# Fitting a minibinder to a DUF2200 domain-containing protein

The site on this DUF2200 domain-containing protein from Sphingobacteriaceae posed a problem of mixed chemistry. Methionines, valines and aromatic rings lay among lysines, arginines and aspartates, so a binder had to cover nonpolar surface without stranding charged groups away from water.

Target sequence: MDNTRVYKMSFAGVYPHYIQKAEKKGRTKAEVDEIIYWLTGYDEDALQQHLDDKTNFETFFAQAPQINPNVSKITGVICGYRVEEIEDKLMQKIRYLDKLVDELAKGKTMEKILRK

Starting minibinder, 86 residues: GDDELIDGLIELAHSDDPEAVLEYANKHYARLEDIFNNKPGKLIRRLDKFKEKGIISAKSAEDVLEFLIFLAGLFGFDKFIKYVNQ

Structure prediction before any mutation:
Amino acid sequence: MDNTRVYKMSFAGVYPHYIQKAEKKGRTKAEVDEIIYWLTGYDEDALQQHLDDKTNFETFFAQAPQINPNVSKITGVICGYRVEEIEDKLMQKIRYLDKLVDELAKGKTMEKILRK
Amino acid sequence: GDDELIDGLIELAHSDDPEAVLEYANKHYARLEDIFNNKPGKLIRRLDKFKEKGIISAKSAEDVLEFLIFLAGLFGFDKFIKYVNQ
């Protein structure tokens, strides 16, 4: 896979699609935001700043205060790839986000999504 | 028609400008949703045509397909994901 295309995409460009995916299934923007906070350690203000700055995926994850250590508990398939087997660490973080939003859209509870 | 829309998507996905792909997909969201979910074979056949005509290499066709899978996952086009993974 040529990962450079995804890395150069702005997070702001992709973020509305995560929201739309969740909302089509009766979930909320607030729940998507909570997933992002859990994953990255960002708070509301930091997330908004990255959205305003159109920060690309590479920088967005590089500047994350703390990737949640419980990401190791995220397993399974997203888009045909087992997330735990992804070798490229930046792509893996992107796929963690994809996987958690997919779980939200498929009706999983926030308690189960936000691994403890 | 659908062919022209799909060809445009493939050309942009092959390009070095992923923001252009996202803008294109947003502009044509409803039509692409229908194609990805209800006509995934049509999309794959157009990609195969690009490869057969030598417009893109076999390697590039694989890279384009992977990027289209990423877009499908992002947009929730689950039927396309299922189709390509069967």

Every structure and every effect on binding was computed rather than measured, with outcomes judged from the predicted interface.

At the start, the binder's helices 2 and 4 supplied most contacts, while helix 1 offered backbone hydrogen bonds to target Arg5. Each variant was made from the incumbent, the best design so far, and its substitutions were carried forward only if it took over. Residues below belong to the binder unless assigned to the target.

## 1. E33P and F75Y

Predicted binding for the E33P, F75Y variant showed a loss relative to the starting design. Tyr75 kept the packing against target His17 and added a hydrogen bond to it, but Pro33 gave up a salt bridge to target Lys24. Proline, lacking an amide hydrogen, may also have strained helix 2.

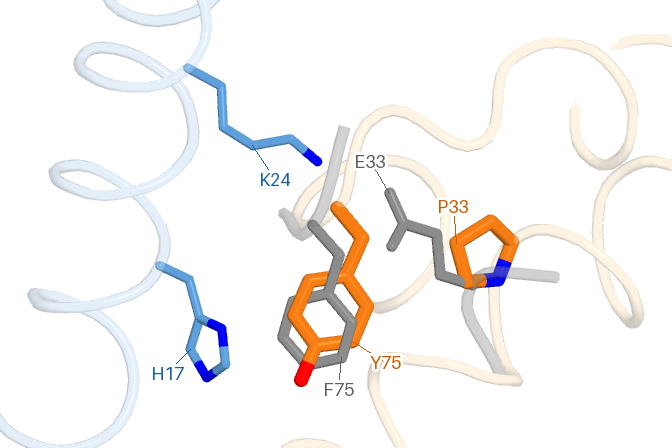
F75Y and E33P near target His17 and Lys24, with old side chains gray, new ones orange and target residues blue. Here and below, any dashes link polar atoms that lie close in one sampled model; the text follows the consensus of the predictions, so the two can differ.

## 2. E19D and I44V

Against the target, the E19D, I44V form was predicted to perform far better than the incumbent. The shorter Asp19 kept one of glutamate's two hydrogen bonds to target Ser10, that to the backbone, while position 44 made no lasting contact. Elsewhere, Phe70 gained packing against target Phe57 and Ile94, and Asp63 bonded to the backbone of target Asp2, suggesting better seating of helix 4. Both substitutions were kept, though neither could be credited alone.

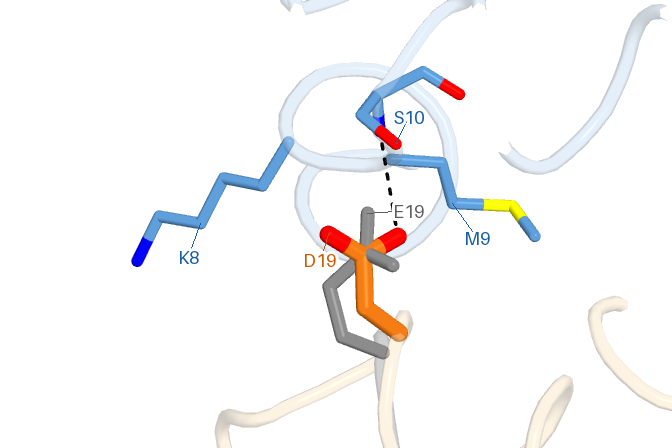
E19D beside target Lys8, Met9 and Ser10.

## 3. K59Y and L71W

The K59Y and L71W substitutions severely compromised predicted affinity. Both positions had only grazed the target. Tyr59 now bonded to the backbone of target Asp2, as Asp63 lost its own bond there, and Trp71 pressed against target Met9 and His17. The added contacts did not readily explain the loss.

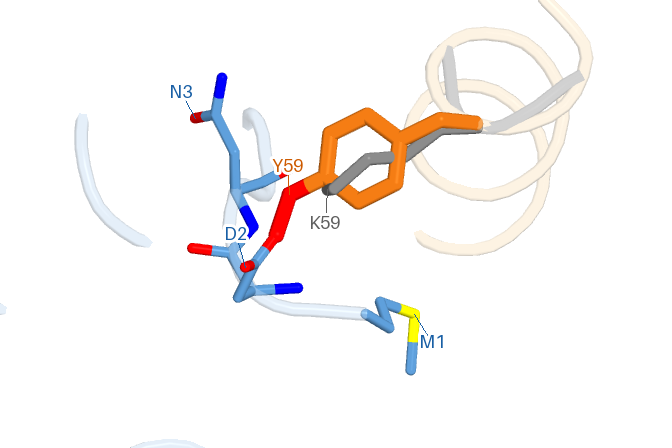
K59Y near target Met1, Asp2 and Asn3, with the old binder laid onto the new pose.

## 4. P18Y and E33W

Modelled binding after P18Y and E33W was greatly reduced. Pro18 had nestled among target Arg5, Lys8 and Met9, and Glu33 had paired with target Lys24. The variant could not be placed reliably, so crowding by the larger rings remained a conjecture.

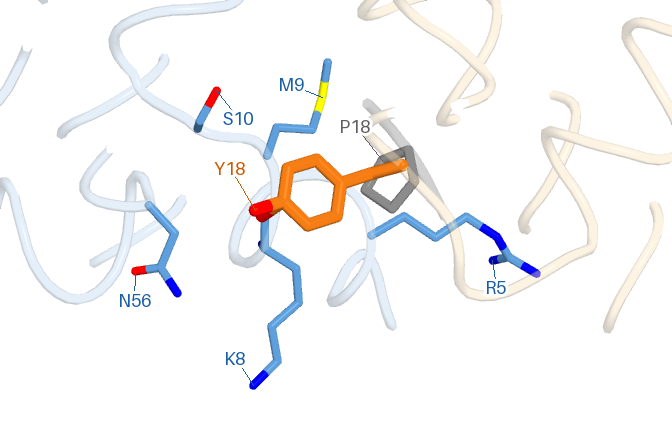
P18Y with target Arg5, Lys8 and Met9.

## 5. L22M and L74R

For the L22M, L74R variant, the computed result was a large loss of binding. Met22 kept target Met9 but exchanged target Gly13 for His17. Leu74 had covered target Val14, His17 and Tyr18; arginine hydrogen-bonded to that tyrosine and formed a salt bridge with target Asp98, but also approached target Arg95. Repulsion and lost nonpolar packing may have outweighed the new bonds.

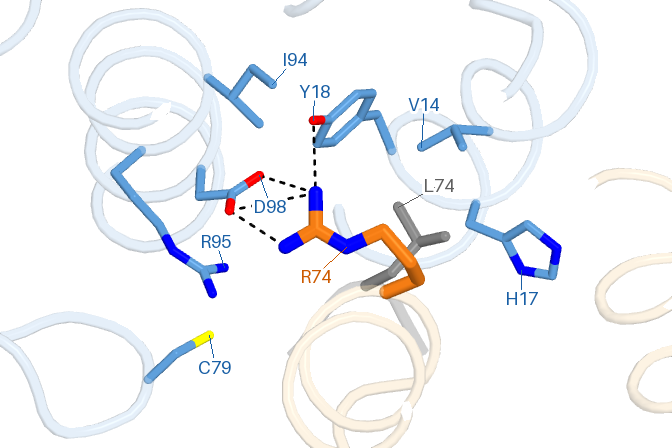
L74R among target Val14, His17, Tyr18, Arg95 and Asp98.

## 6. D19F and F75S

The D19F, F75S form was predicted to perform far worse than the incumbent, and its placement was uncertain. Phenylalanine's side chain could not reproduce the hydrogen bond from Asp19 to target Ser10, and serine lacked the ring that had rested on target His17. Either change could have mattered.

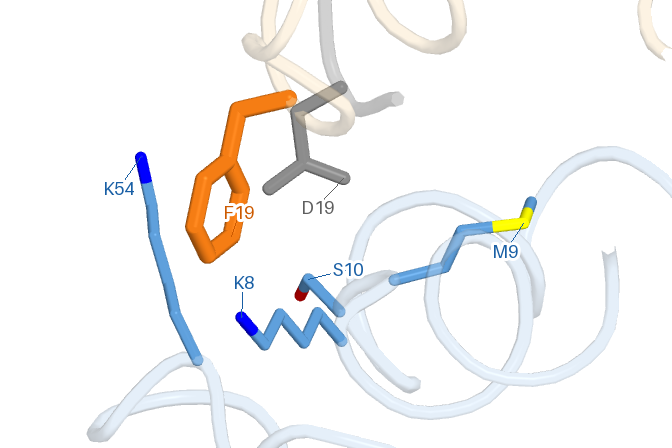
D19F with target Lys8, Met9, Ser10 and Lys54.

## 7. L74F, G76S and N85E

Together, L74F, G76S and N85E sharply lowered expected affinity. Phe74 retained target Val14 and Tyr18 but lost His17, while positions 76 and 85 stayed peripheral. Gly73 lost its backbone hydrogen bond to target Lys21, and Phe70 traded target Phe57 for Met91. The rigid ring may have shifted helix 4.

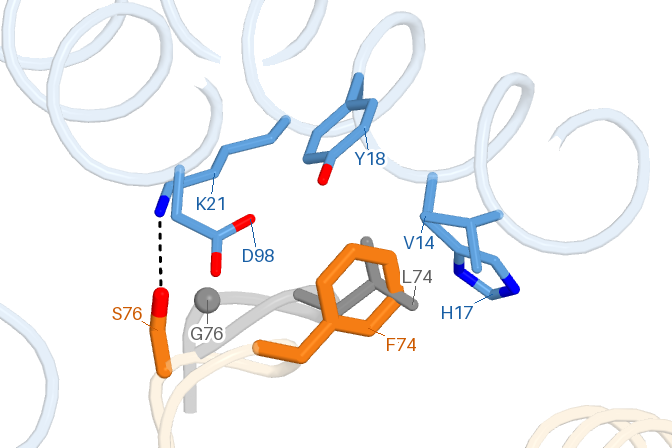
L74F and G76S near target Val14, His17, Tyr18 and Lys21.

## 8. P18D and F75T

Predicted binding after P18D and F75T fell steeply. Asp18 gained a salt bridge to target Arg5 but lost proline's contact with target Lys8, and Thr75 still met target His17. Hydrogen bonds from His14 to target Arg5 and from Asn26 to target His17 disappeared, so the new ion pair apparently came with a poorer overall fit.

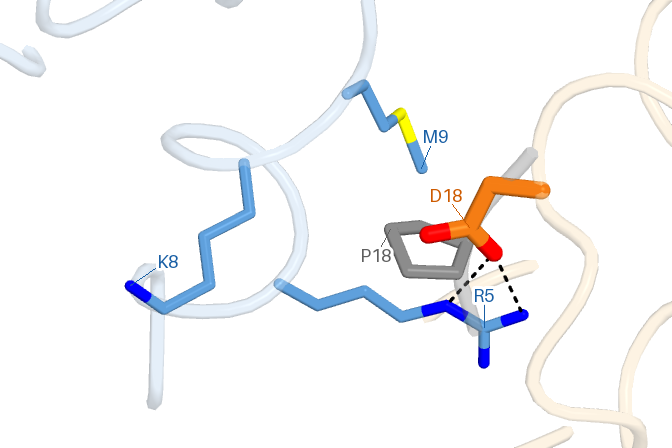
P18D beside target Arg5, Lys8 and Met9.

## 9. A13Q, F70R and G73Y

The A13Q, F70R, G73Y variant showed a large predicted loss of binding. No dependable arrangement emerged. Phe70 had occupied a hydrophobic patch of target Val6, Met9, Phe57 and Ile94, probably a costly place for arginine's charge. Ala13 and Gly73 had bonded through their backbones to target Arg5 and Lys21, respectively, and added bulk may have interfered.

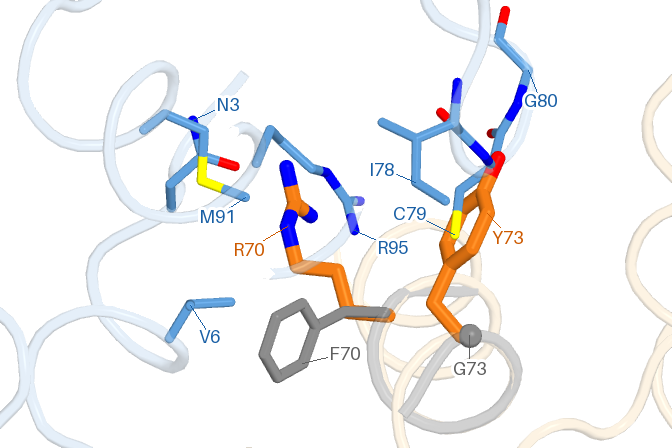
F70R and G73Y near target Val6, Cys79, Met91 and Arg95, with the variant laid onto the earlier design's pose.

## 10. D19E, L71R and I81T

Against the target, the D19E, L71R, I81T form performed far worse in the prediction. Its new contacts could not be trusted. The substitutions lengthened the acid facing target Ser10, introduced a charge near target Met9 and shrank the side chain covering target Cys79, leaving several possible causes.

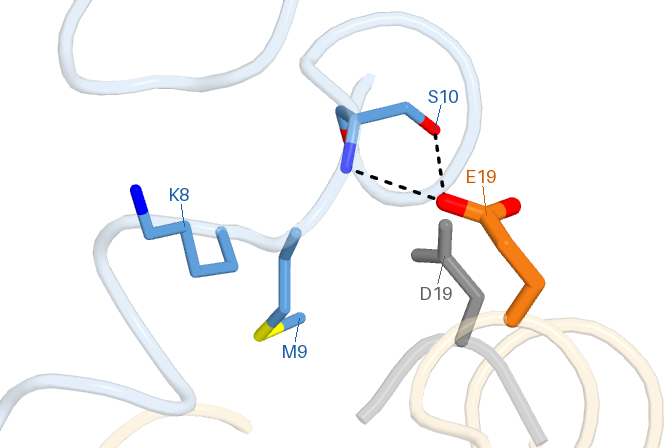
D19E with target Lys8, Met9 and Ser10.

## 11. A13P and L22H

The A13P and L22H substitutions greatly weakened computed affinity. Pro13 preserved the backbone bond to target Arg5. His22 hydrogen-bonded to target His17 but abandoned leucine's packing against target Met9, while Pro18 lost target Arg5 and Lys8. A polar ring at position 22 may have displaced helix 2, although proline could also have distorted helix 1.

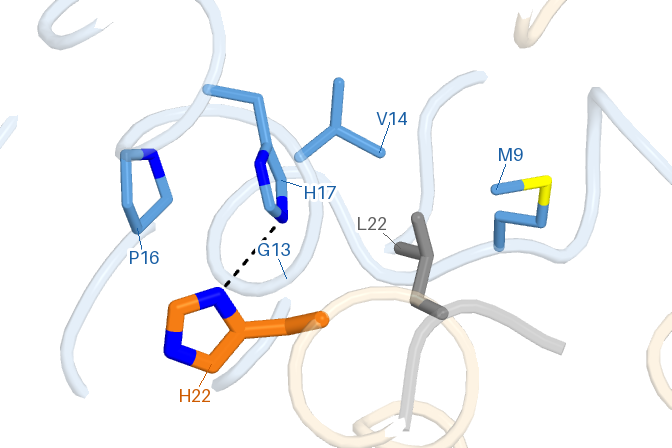
L22H among target Met9, Gly13, Pro16 and His17.

## 12. L22M and D63R

Expected binding after L22M and D63R was much reduced. Met22 again exchanged target Gly13 for His17. Arg63 removed a close approach of like charges with target Asp2, but also the hydrogen bond to that residue's backbone, and Phe70 lost target Phe57 and Ile94. Any relief from repulsion seemed too small to compensate.

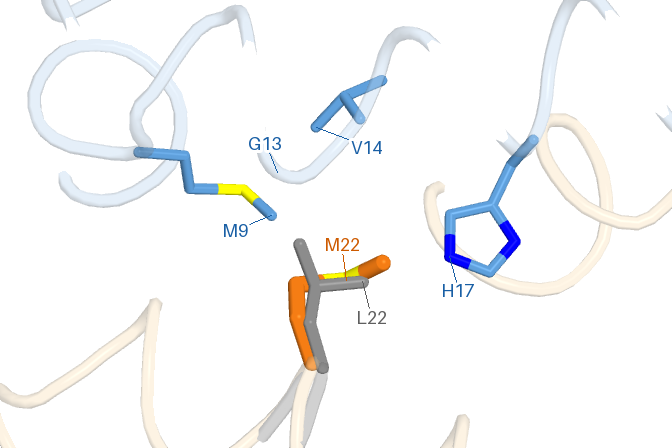
L22M beside target Met9, Gly13, Val14 and His17.

## 13. D16E, V64I and G76S

For the D16E, V64I, G76S variant, predicted binding showed a gain over the incumbent. Asp16 had lacked a stable partner, whereas the longer Glu16 reached from its loop to lie against target Arg5 and form a salt bridge. Ile64 only brushed that arginine, and Ser76 remained marginal to target Lys21. The extra reach was a plausible but unisolated explanation, and all three substitutions were carried forward.

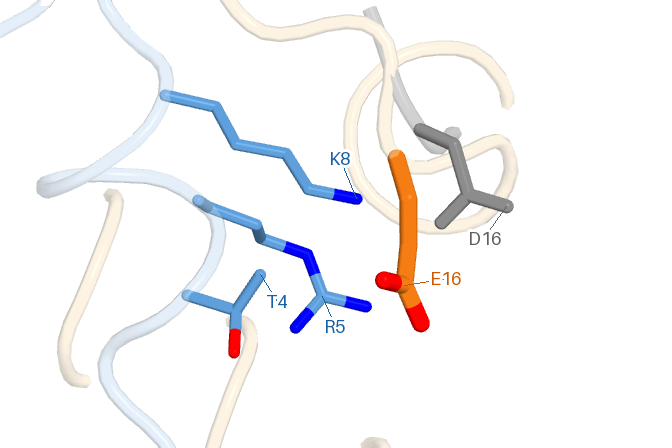
D16E near target Thr4, Arg5 and Lys8.

## 14. L22Q and L74V

The L22Q, L74V form was predicted to perform worse than the incumbent. Gln22 retained leucine's contacts and added a hydrogen bond to the backbone of target Gly13. The shorter Val74 no longer reached target Tyr18, and Gly73 lost its bond to target Lys21, as in both earlier variants that replaced Leu74.

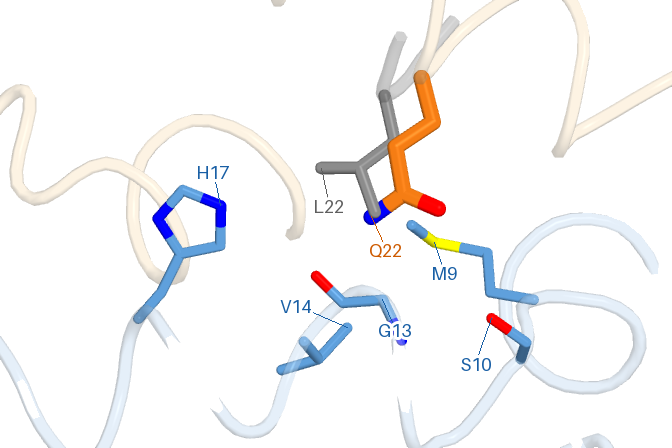
L22Q with target Met9, Gly13 and His17.

## 15. Y29E and S60D

The Y29E and S60D substitutions boosted predicted affinity, and both joined the incumbent. Tyr29 had by now only skimmed target Lys24, and neither new acid held a persistent contact. Added negative charge might have suited the site's basic residues at a distance, but direct contacts did not explain the gain.

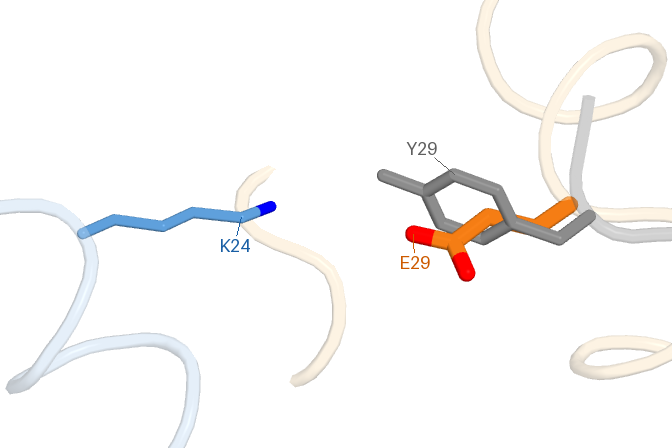
Y29E near target Lys24.

## 16. D60N and F70V

Computed binding after D60N and F70V was reduced. Of the hydrophobic patch that Phe70 had covered, Val70 reached only target Val6, and Leu22 also lost target Met9. Underfilling that patch was the likelier cause, though Asn60, still out of contact, removed a recently added charge.

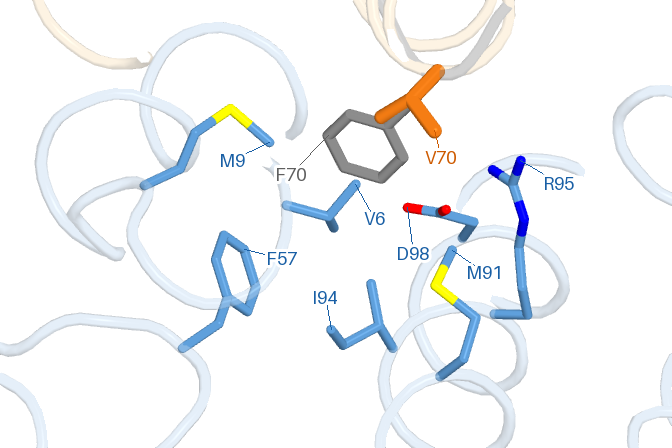
F70V with target Val6, Met9, Phe57 and Ile94.

## 17. P18A, D19E and G73A

The prediction for the P18A, D19E, G73A variant was a large loss of binding. Ala18 no longer met target Arg5, Glu19 lost both hydrogen bonds that Asp19 now made to target Ser10, and Ala73 lost the backbone bond to target Lys21. Each modest change in size thus coincided with a missing contact.

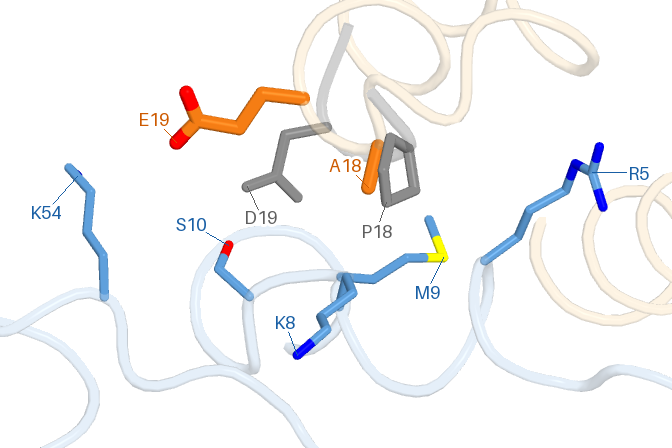
P18A and D19E beside target Arg5, Lys8, Met9 and Ser10.

## 18. D19M and F75N

Against the target, the D19M, F75N form was expected to perform worse than the incumbent. Met19 replaced hydrogen bonds with packing against target Met9 and Ser10, while Asn75 scarcely reached target His17. The new nonpolar contacts apparently did not repay these losses.

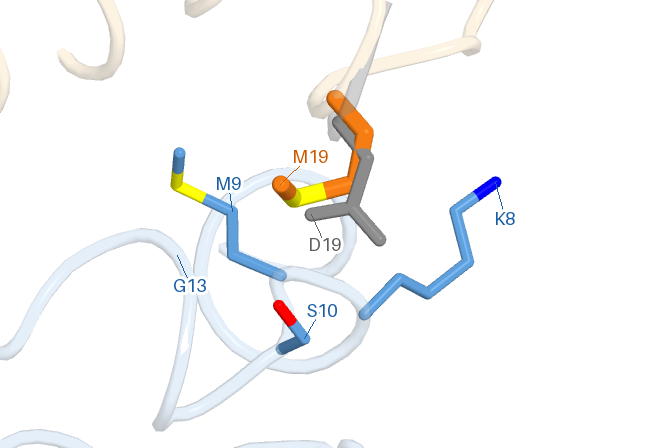
D19M near target Lys8, Met9, Ser10 and Gly13.

## The resulting design and its lessons

The best design overall was variant 15, predicted to bind far better than the start. It carried D16E, E19D, Y29E, I44V, S60D, V64I and G76S.

Final sequence: GDDELIDGLIELAHSEDPDAVLEYANKHEARLEDIFNNKPGKLVRRLDKFKEKGIISAKDAEDILEFLIFLAGLFSFDKFIKYVNQ

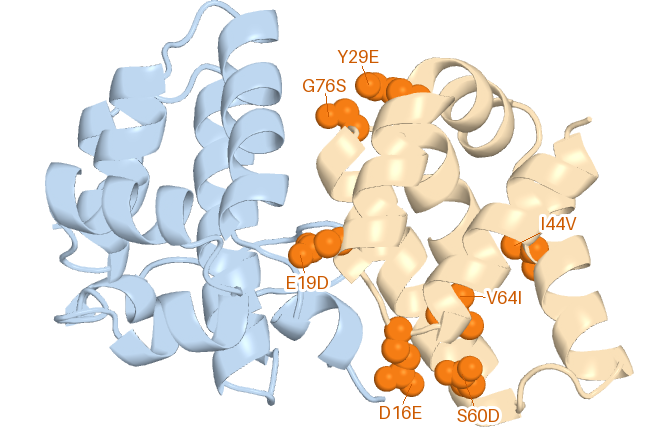
The whole final complex, with the target pale blue, the binder pale orange and side chains that differ from the start as orange spheres.

The predictions favored a hydrophobic core of closely matched shapes. That meant a large aromatic at position 70 against target Val6, Met9, Phe57 and Ile94, supported by the unvaried Phe67. It also meant Leu74 across target Val14, His17 and Tyr18, Leu22 on target Met9 and Gly13, Phe75 on target His17, and compact Pro18 among target Arg5, Lys8 and Met9.

Around that core, they favored a short acid at position 19 for target Ser10, a longer one at 16 beside target Arg5, Asp63 at the backbone of target Asp2, and glycine at 73 for the backbone bond to target Lys21. Glu16 kept its packing in the final structure, though not its salt bridge.

Because substitutions always came in groups, each preference remained an inference. Taken together, the predictions argued against putting charge into the core, resizing its side chains, or trading its packing for an extra hydrogen bond or salt bridge.